# Reading a nanobody interface on a TusA family sulfurtransferase

The target is a sulfurtransferase of the TusA family from an Actinomycetota bacterium. The site is formed by two helical stretches and the loop leading into the first, and the binder is a 125-residue nanobody (VHH).

Target sequence: MSQSSEAEEVVIDARGLVCPHPVIALAQAANRAEPGSRLVLLADDPVATTDVPAWCRMREAQLLEVDRRPDHWRFVVSTTRPEGR

Starting nanobody: EVQLVESGGGLVQPGGSLRLSCAASGVNTSNSIMGWFRQAPGKGREFVATHTIKSGSVRTNYADSVKGRFTISRDNAGNSVYLQMNSLRAEDTAVYYCLFFSFEIPPDDDEDYYWGQGTQVTVSS

Modelled complex:
Amino acid sequence: MSQSSEAEEVVIDARGLVCPHPVIALAQAANRAEPGSRLVLLADDPVATTDVPAWCRMREAQLLEVDRRPDHWRFVVSTTRPEGR
Amino acid sequence: EVQLVESGGGLVQPGGSLRLSCAASGVNTSNSIMGWFRQAPGKGREFVATHTIKSGSVRTNYADSVKGRFTISRDNAGNSVYLQMNSLRAEDTAVYYCLFFSFEIPPDDDEDYYWGQGTQVTVSS
């Protein structure tokens, strides 16, 4: 049985951290990720709900999902702009 | 190159005041978070206060433990952030770190985020 690295989905657990750490963790992960990677940020600081979308807009990253969970938010971000079809 | 220059730390009695300053150079601050975190010995770095500018809007945010005692501000150019700390308590003793985070890519090195080297605040009788 073999295991291979398929789609790059990077989980960034920033729960317990407050502004600006969640958006910083997202930015650092994006800098290290290959283009087209999916980044999943977990955060419980409500400020992330404004900072993450702003970061995505200004870096031209795609915010694919924002999920409210019982005790945190889950953000799914793609590092590739949607221009390439 | 981005540089953060911190000042204003020191030794103060409980109930006293200090004003911390941090100047950022080599960076566009138009869409940025500047702020202060602190770290007591043997503990993690703890949020204190942030001043965020994005899309022309300004937001400040404070840890519950410092609300009403600390005030964060930024100069008109946005390159310097200040933390006025009043009614200091022993629990405020820590190294205070300036943080700069850009929502935009900095012009000279693609880094969005920087820490200062810290300034010691000691609240003791």

Every structure and binding outcome here comes from prediction, with nothing measured. Numbering is sequential along each chain, not an antibody scheme. Both chains have an Asn31, a Thr50 and an Arg59, so watch whose is whose.

At the start, the nanobody's CDR3 lays Phe101 and Phe103 across the helices, against target residues including Ile24, Trp55 and Met58. CDR2 makes polar contacts with target Thr50 and Asp51, while framework aromatics cover target Val18, Pro20 and His21. Each mutant is made from, and compared with, the parent, meaning the best design so far.

## CDR2 and CDR3 along the helices

The first mutant combines Ser55→Trp in CDR2 with Ser102→Gln and Asp112→Trp in CDR3. Per the model, binding moves sharply downward. In the parent, Ser55 only grazes target Arg57 and Met58, while target Arg59 makes a backbone hydrogen bond with binder Ser102 and a salt bridge with binder Asp112. The mutant cannot be placed reliably, so I can only infer that losing the charge pair or adding two bulky rings is costly.

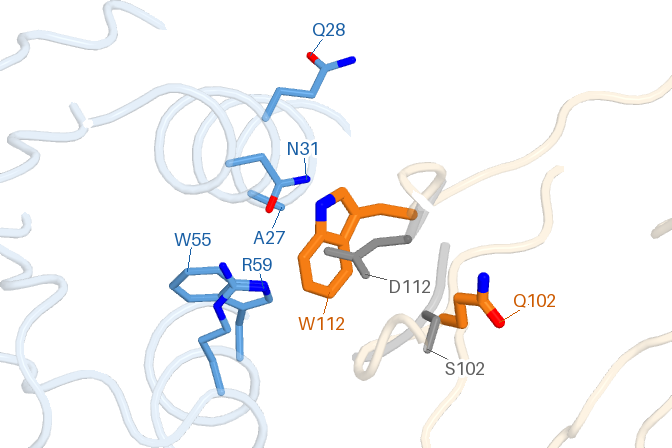
Asp112→Trp and Ser102→Gln, with old side chains gray, new ones orange, and target Ala27, Gln28, Asn31, Trp55 and Arg59 blue. The close-ups each come from a single predicted structure, whose polar contacts are dashed; the discussion ignores those that don't recur across predictions.

Computed against the parent, Arg59→Lys in CDR2 with Asp110→Phe in CDR3 is strongly negative for binding. Binder Arg59 hydrogen-bonds to target Thr50 and pairs with target Asp51, whereas binder Asp110 has no stable contact. Lysine keeps the charge but lacks arginine's spread of hydrogen-bond donors. That may matter, though there is no trustworthy pose to check.

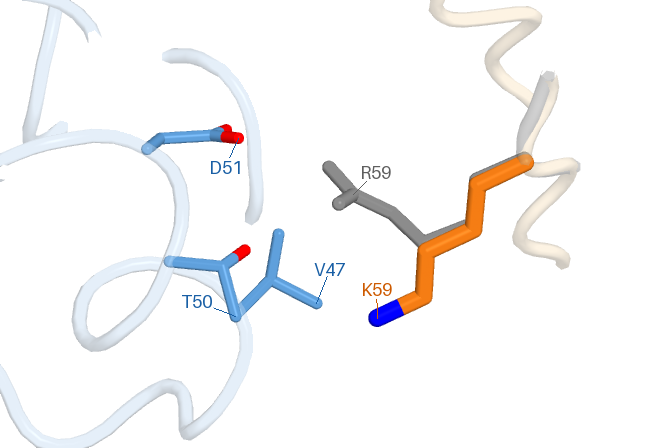
Binder Arg59→Lys, overlaid on the parent's pose, beside target Val47, Thr50 and Asp51.

With Leu99→Phe and Ile105→Leu, both in CDR3, the predicted association deteriorates. Position 99 still rests on target Pro20 and Ile24, and position 105 on target Arg59, so the contacts do not explain the loss.

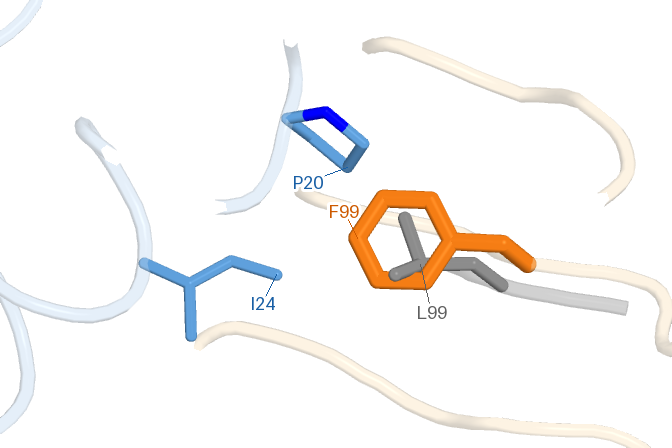
Leu99→Phe with target Pro20 and Ile24.

In the mutant with Lys54→Met and Ser55→Leu in CDR2 and Glu111→Gln in CDR3, modelled binding is stronger than in the parent. Binder Lys54 hydrogen-bonds to target Thr50, forms a salt bridge with Asp51 and touches Ala54. Methionine gives up the polar contacts and settles against target Ala54, Trp55 and Met58. Binder Leu55 also lies against target Met58, and the previously unengaged position 111 gains a backbone hydrogen bond to target Gln28.

Covering this nonpolar patch plausibly outweighs the lost polar bonds, which include the one from binder Arg59 to target Thr50. No edit is tested alone, and all three carry forward into the new parent.

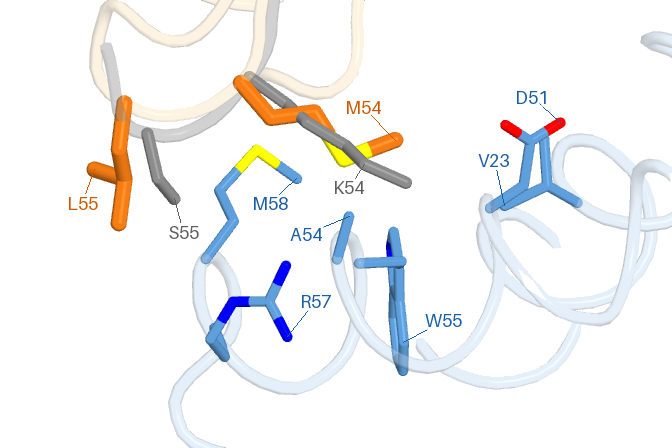
Lys54→Met and Ser55→Leu near target Asp51, Ala54, Trp55 and Met58, with the old binder overlaid on the new pose.

## Around target Ala54 and Met58

After Thr50→Ser and Leu55→Asp in CDR2, the model has binding moving far downward. Binder Thr50 sits on target Cys19 and Pro20, but serine, a methyl group smaller, only brushes Cys19. Binder Asp55 trades packing against target Met58 for a salt bridge to Arg57, and binder Met54 loses target Trp55. The new charge pair apparently cannot pay for the lost nonpolar contact.

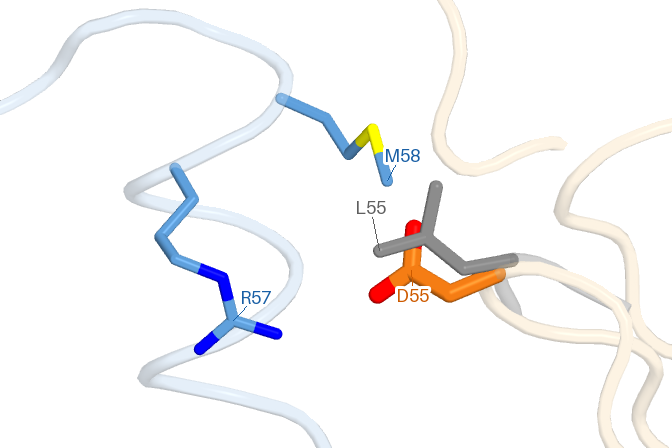
Leu55→Asp beside target Arg57 and Met58, with the old binder overlaid on the new pose.

For Met54→Leu plus the CDR3 edits Asp109→Tyr and Tyr113→Asp, the computed outcome is heavily negative. Leu54 keeps target Ala54 but misses Trp55 and Met58, perhaps because a branched chain lacks methionine's reach. Position 109 exchanges its hydrogen bond to target Asn31 for a backbone one. Binder Tyr113 hydrogen-bonds to target His21 and covers His21 and Ile24, whereas aspartate merely skims target Gln28.

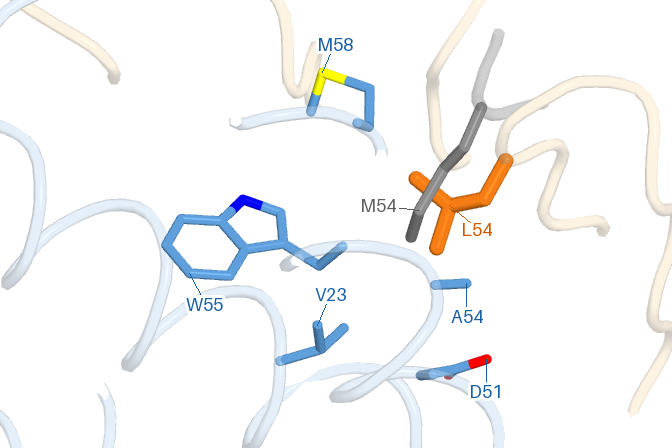
Met54→Leu with target Val23, Asp51, Ala54, Trp55 and Met58.

With Asn31→Arg in CDR1 and Leu55→Phe, association is predicted to deteriorate badly. Both parent residues lean on target Met58. Two larger side chains might crowd it, but no dependable complex emerges to show this.

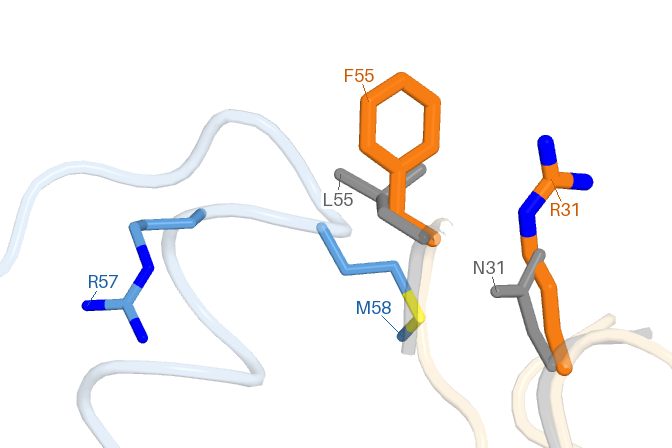
Binder Leu55→Phe and Asn31→Arg, overlaid on the parent's pose, near target Arg57 and Met58.

In the Met54→Phe, Leu55→Phe and Ile105→Tyr mutant, expected binding is weaker than the parent's. Both phenylalanines contact target Arg57 and Met58, and position 54 keeps target Ala54 but loses Trp55. Where Ile105 hardly reaches the target, tyrosine meets target Arg59 and Pro82 and hydrogen-bonds to that arginine's backbone. However, the pose shifts, and binder Asn31 leaves target Met58. I suspect the rings gain their contacts at the expense of the overall fit.

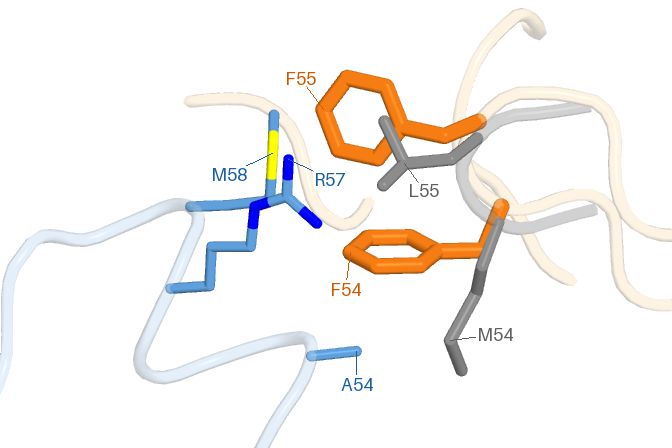
Met54→Phe and Leu55→Phe by target Ala54, Arg57 and Met58, with the old binder overlaid on the new pose.

## CDR3 and the rim of the site

Next come Val58→Gly in CDR2 and Tyr113→Leu, and per the model, binding moves upward. Binder position 58 has no lasting target contact before or after. Leu113 loses tyrosine's hydrogen bond and only lightly touches target His21 and Ile24. Elsewhere, binder Leu55 gains target Arg57 and binder Asp112 hydrogen-bonds to target Gln28, while binder Asp109 and Gln111 lose their hydrogen bonds. These exchanges do not clearly explain the gain. Both edits join the parent.

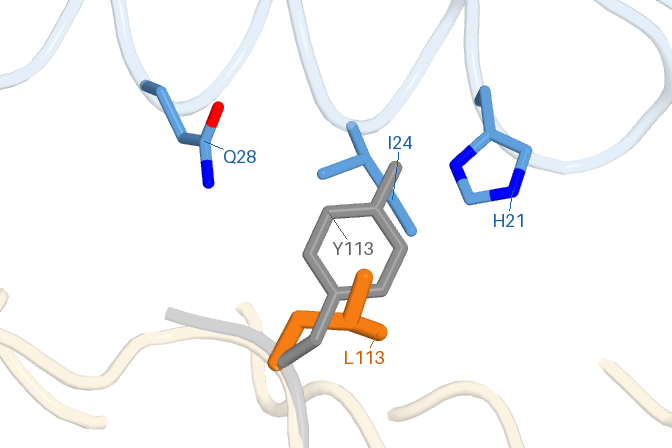
Tyr113→Leu with target His21, Ile24 and Gln28.

Computed against this parent, Met54→Phe with Ile105→Pro is strongly negative for binding. Phe54 holds target Ala54 and Met58 but again misses Trp55. Proline reaches target Arg59, where Ile105 has no persistent contact, but the pose shifts and binder Leu55 comes off target Arg57 and Met58. A rigid ring may fit position 54 less well than flexible methionine, though proline could be responsible too.

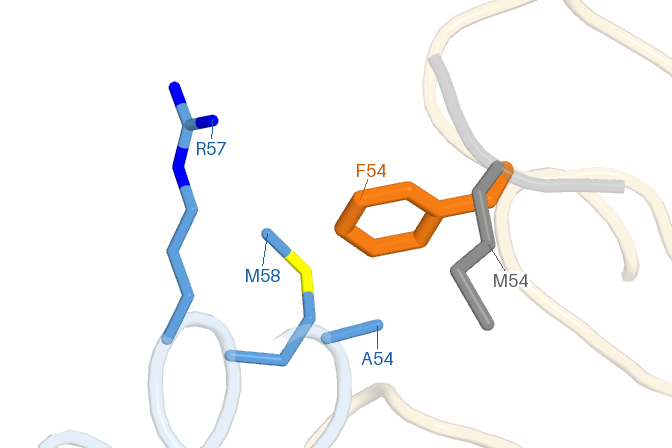
Met54→Phe near target Ala54, Arg57 and Met58, with the old binder overlaid on the new pose.

With Asn28→Asp in CDR1 and Ile105→Pro, the modelled association deteriorates greatly. Binder position 28 has no stable contact in either form. Pro105 again meets target Arg59, while binder Met54 loses target Trp55, binder Ile33 loses target Ile24 and binder Phe47 loses target Cys19. Proline restricts the backbone, so it may reshape CDR3 and unsettle packing some distance away.

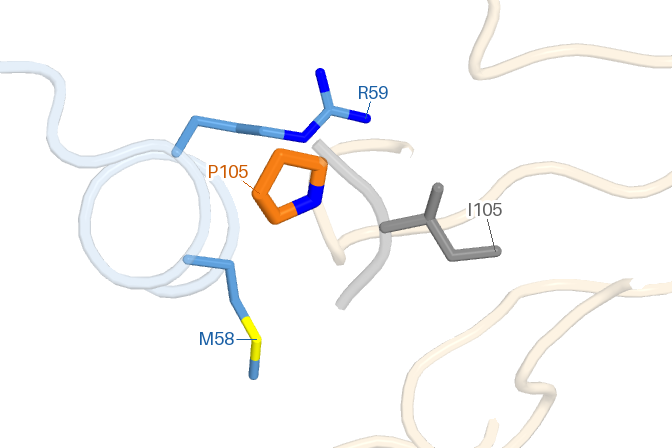
Ile105→Pro beside target Met58 and Arg59, with the old binder overlaid on the new pose.

In the mutant carrying Leu55→Ala, Leu99→Ile and Phe101→Ile, predicted binding is far weaker than in the parent. There, Leu55 covers target Arg57 and Met58, Leu99 touches target Pro20, and Phe101 spans target Ile24, Ala27 and Gln28. The mutant has no reliable pose. Shrinking or reshaping all three side chains probably removes too much complementary surface.

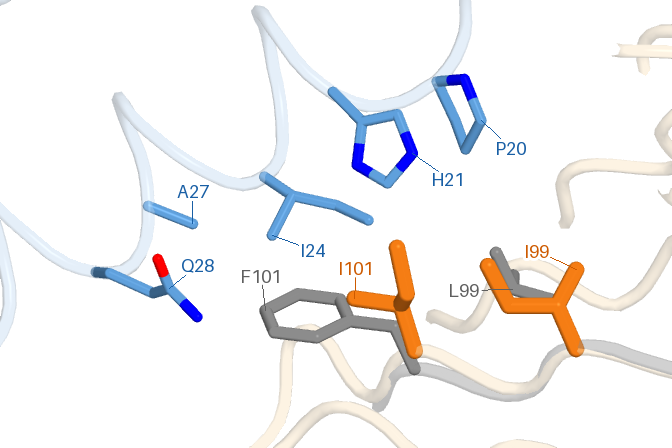
Phe101→Ile and Leu99→Ile, overlaid on the parent's pose, with target Pro20, His21, Ile24, Ala27 and Gln28.

After Asn28→Asp and the CDR3 edit Pro106→Ser, the model has binding moving upward. Neither position holds a steady contact before or after. Nearby, binder Ile105 now rests on target Arg59, and binder Gln111 regains its backbone hydrogen bond to target Gln28 and touches target Asn31. Binder Asp112 loses its own bond to that glutamine.

Removing proline may let CDR3 settle more comfortably, and both edits carry forward. Since Asp28 is tolerated here, Pro105 looks the likelier cause of the loss when those two are paired.

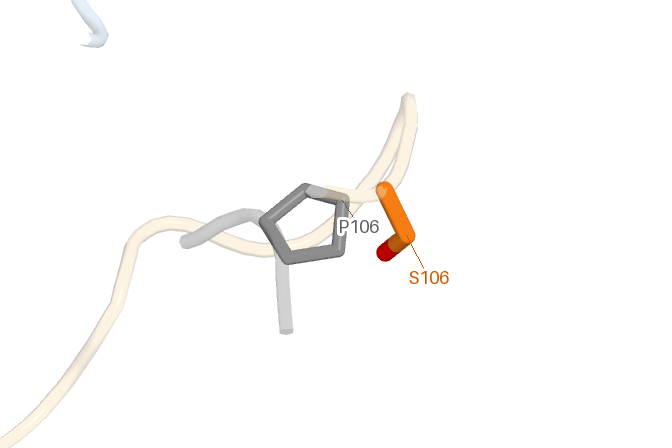
Pro106→Ser, with no target residue close enough to be drawn.

## The central aromatics and their neighbours

For Phe103→Ile with Gln111→Phe, the computed outcome is sharply negative. Binder Phe103 bridges both helices, contacting target Val23, Ala27, Trp55 and Met58, with a backbone hydrogen bond to target Arg59. Binder Gln111 engages target Gln28 and Asn31. Isoleucine may be too small to stand in for the ring, but the mutant's placement is too uncertain to tell.

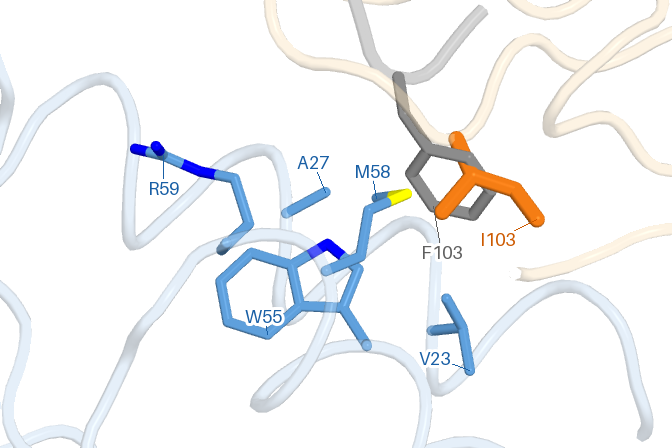
Phe103→Ile with target Val23, Ala27, Trp55, Met58 and Arg59.

With Met54→Leu, Ile105→Arg and Gln111→Asp, association is expected to deteriorate severely. Leu54 once more keeps only target Ala54, and Asp111 lets go of target Gln28 and Asn31. Binder Arg105 still lies against target Arg59, bringing like charges together. The pose also shifts, and any of the three edits could contribute.

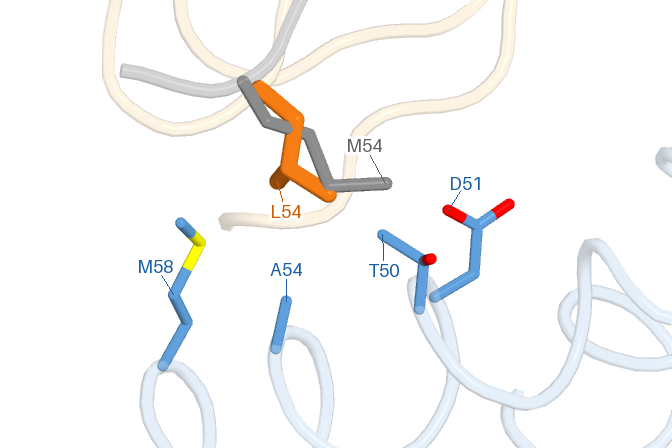
Met54→Leu near target Thr50, Asp51, Ala54 and Met58, with the old binder overlaid on the new pose.

In the Asn31→Phe and Phe101→Ser mutant, modelled binding is much weaker than the parent's. Binder Asn31 normally touches target Met58, and Phe101 covers target Ile24, Ala27 and Gln28. No convincing pose is found. A small polar serine is unlikely to replace that aromatic face, and extra bulk in CDR1 may add to the problem.

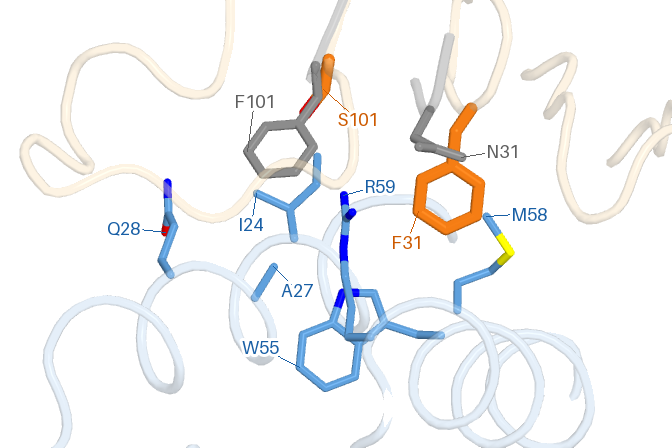
Binder Phe101→Ser and Asn31→Phe with target Ile24, Ala27, Gln28, Trp55, Met58 and Arg59.

After Thr50→Asn, Phe103→Tyr and Gln111→Glu, predicted binding moves steeply downward. The edits put an amide where threonine meets target Cys19 and Pro20, a hydroxyl on the ring between the helices, and a charge beside target Gln28 and Asn31. Burying polar groups without partners is a plausible cost, although the model offers no reliable structure to confirm it.

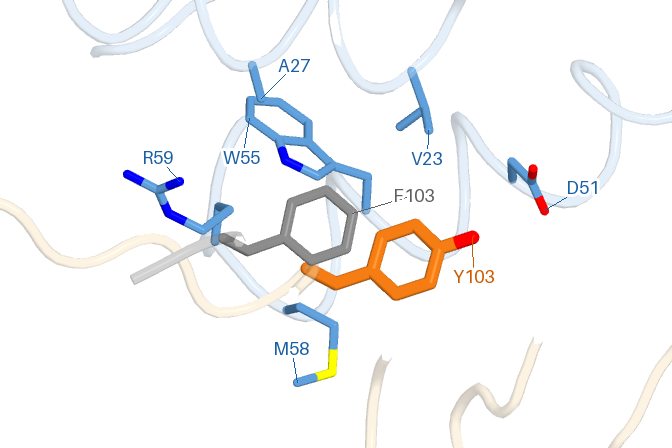
Phe103→Tyr with target Val23, Ala27, Asp51, Trp55, Met58 and Arg59.

## The whole interface

The best design is the parent produced by Asn28→Asp and Pro106→Ser, which also carries Lys54→Met, Ser55→Leu, Val58→Gly, Glu111→Gln and Tyr113→Leu. It is predicted to bind far better than the start, and its interface is modelled with confidence.

Final nanobody: EVQLVESGGGLVQPGGSLRLSCAASGVDTSNSIMGWFRQAPGKGREFVATHTIMLGSGRTNYADSVKGRFTISRDNAGNSVYLQMNSLRAEDTAVYYCLFFSFEISPDDDQDLYWGQGTQVTVSS

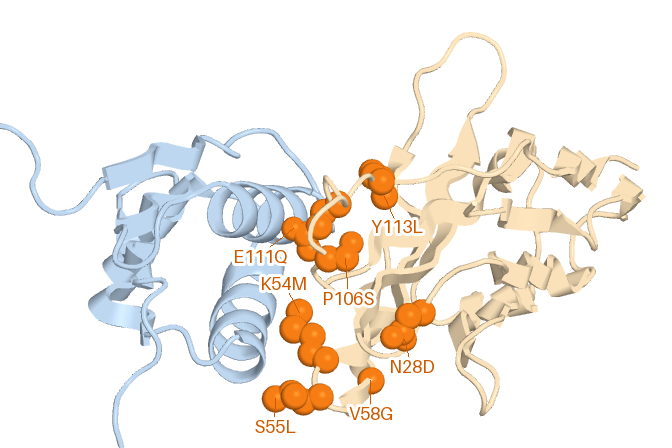
The final complex, with the target pale blue, the binder pale orange and side chains that differ from the start as orange spheres.

The predictions favor a binder that covers this target's nonpolar helical face. In CDR3, that means Phe101 over target Ile24, Ala27 and Gln28, and Phe103 among target Val23, Ala27, Trp55 and Met58. In CDR2, they favor flexible Met54 reaching target Trp55 and medium-sized Leu55 on target Met58, with binder Arg59 retained beside target Thr50. Binder Thr50, Ile33, Phe37 and Phe47 cover the target loop around Cys19 and Pro20. At the rim, the preferred set is Ile105, neutral Gln111 and nonpolar Leu113.

Every mutant carries several edits, so the warnings for single positions are inferences. The predictions argue against replacing either central phenylalanine, putting leucine or phenylalanine at 54, making 55 tiny, acidic or aromatic, enlarging binder residue 31, or placing proline at 105. They favor preserving the central packing over adding a salt bridge or a large ring at its edge, and they leave room for gains from loop positions that make no steady contact with the target.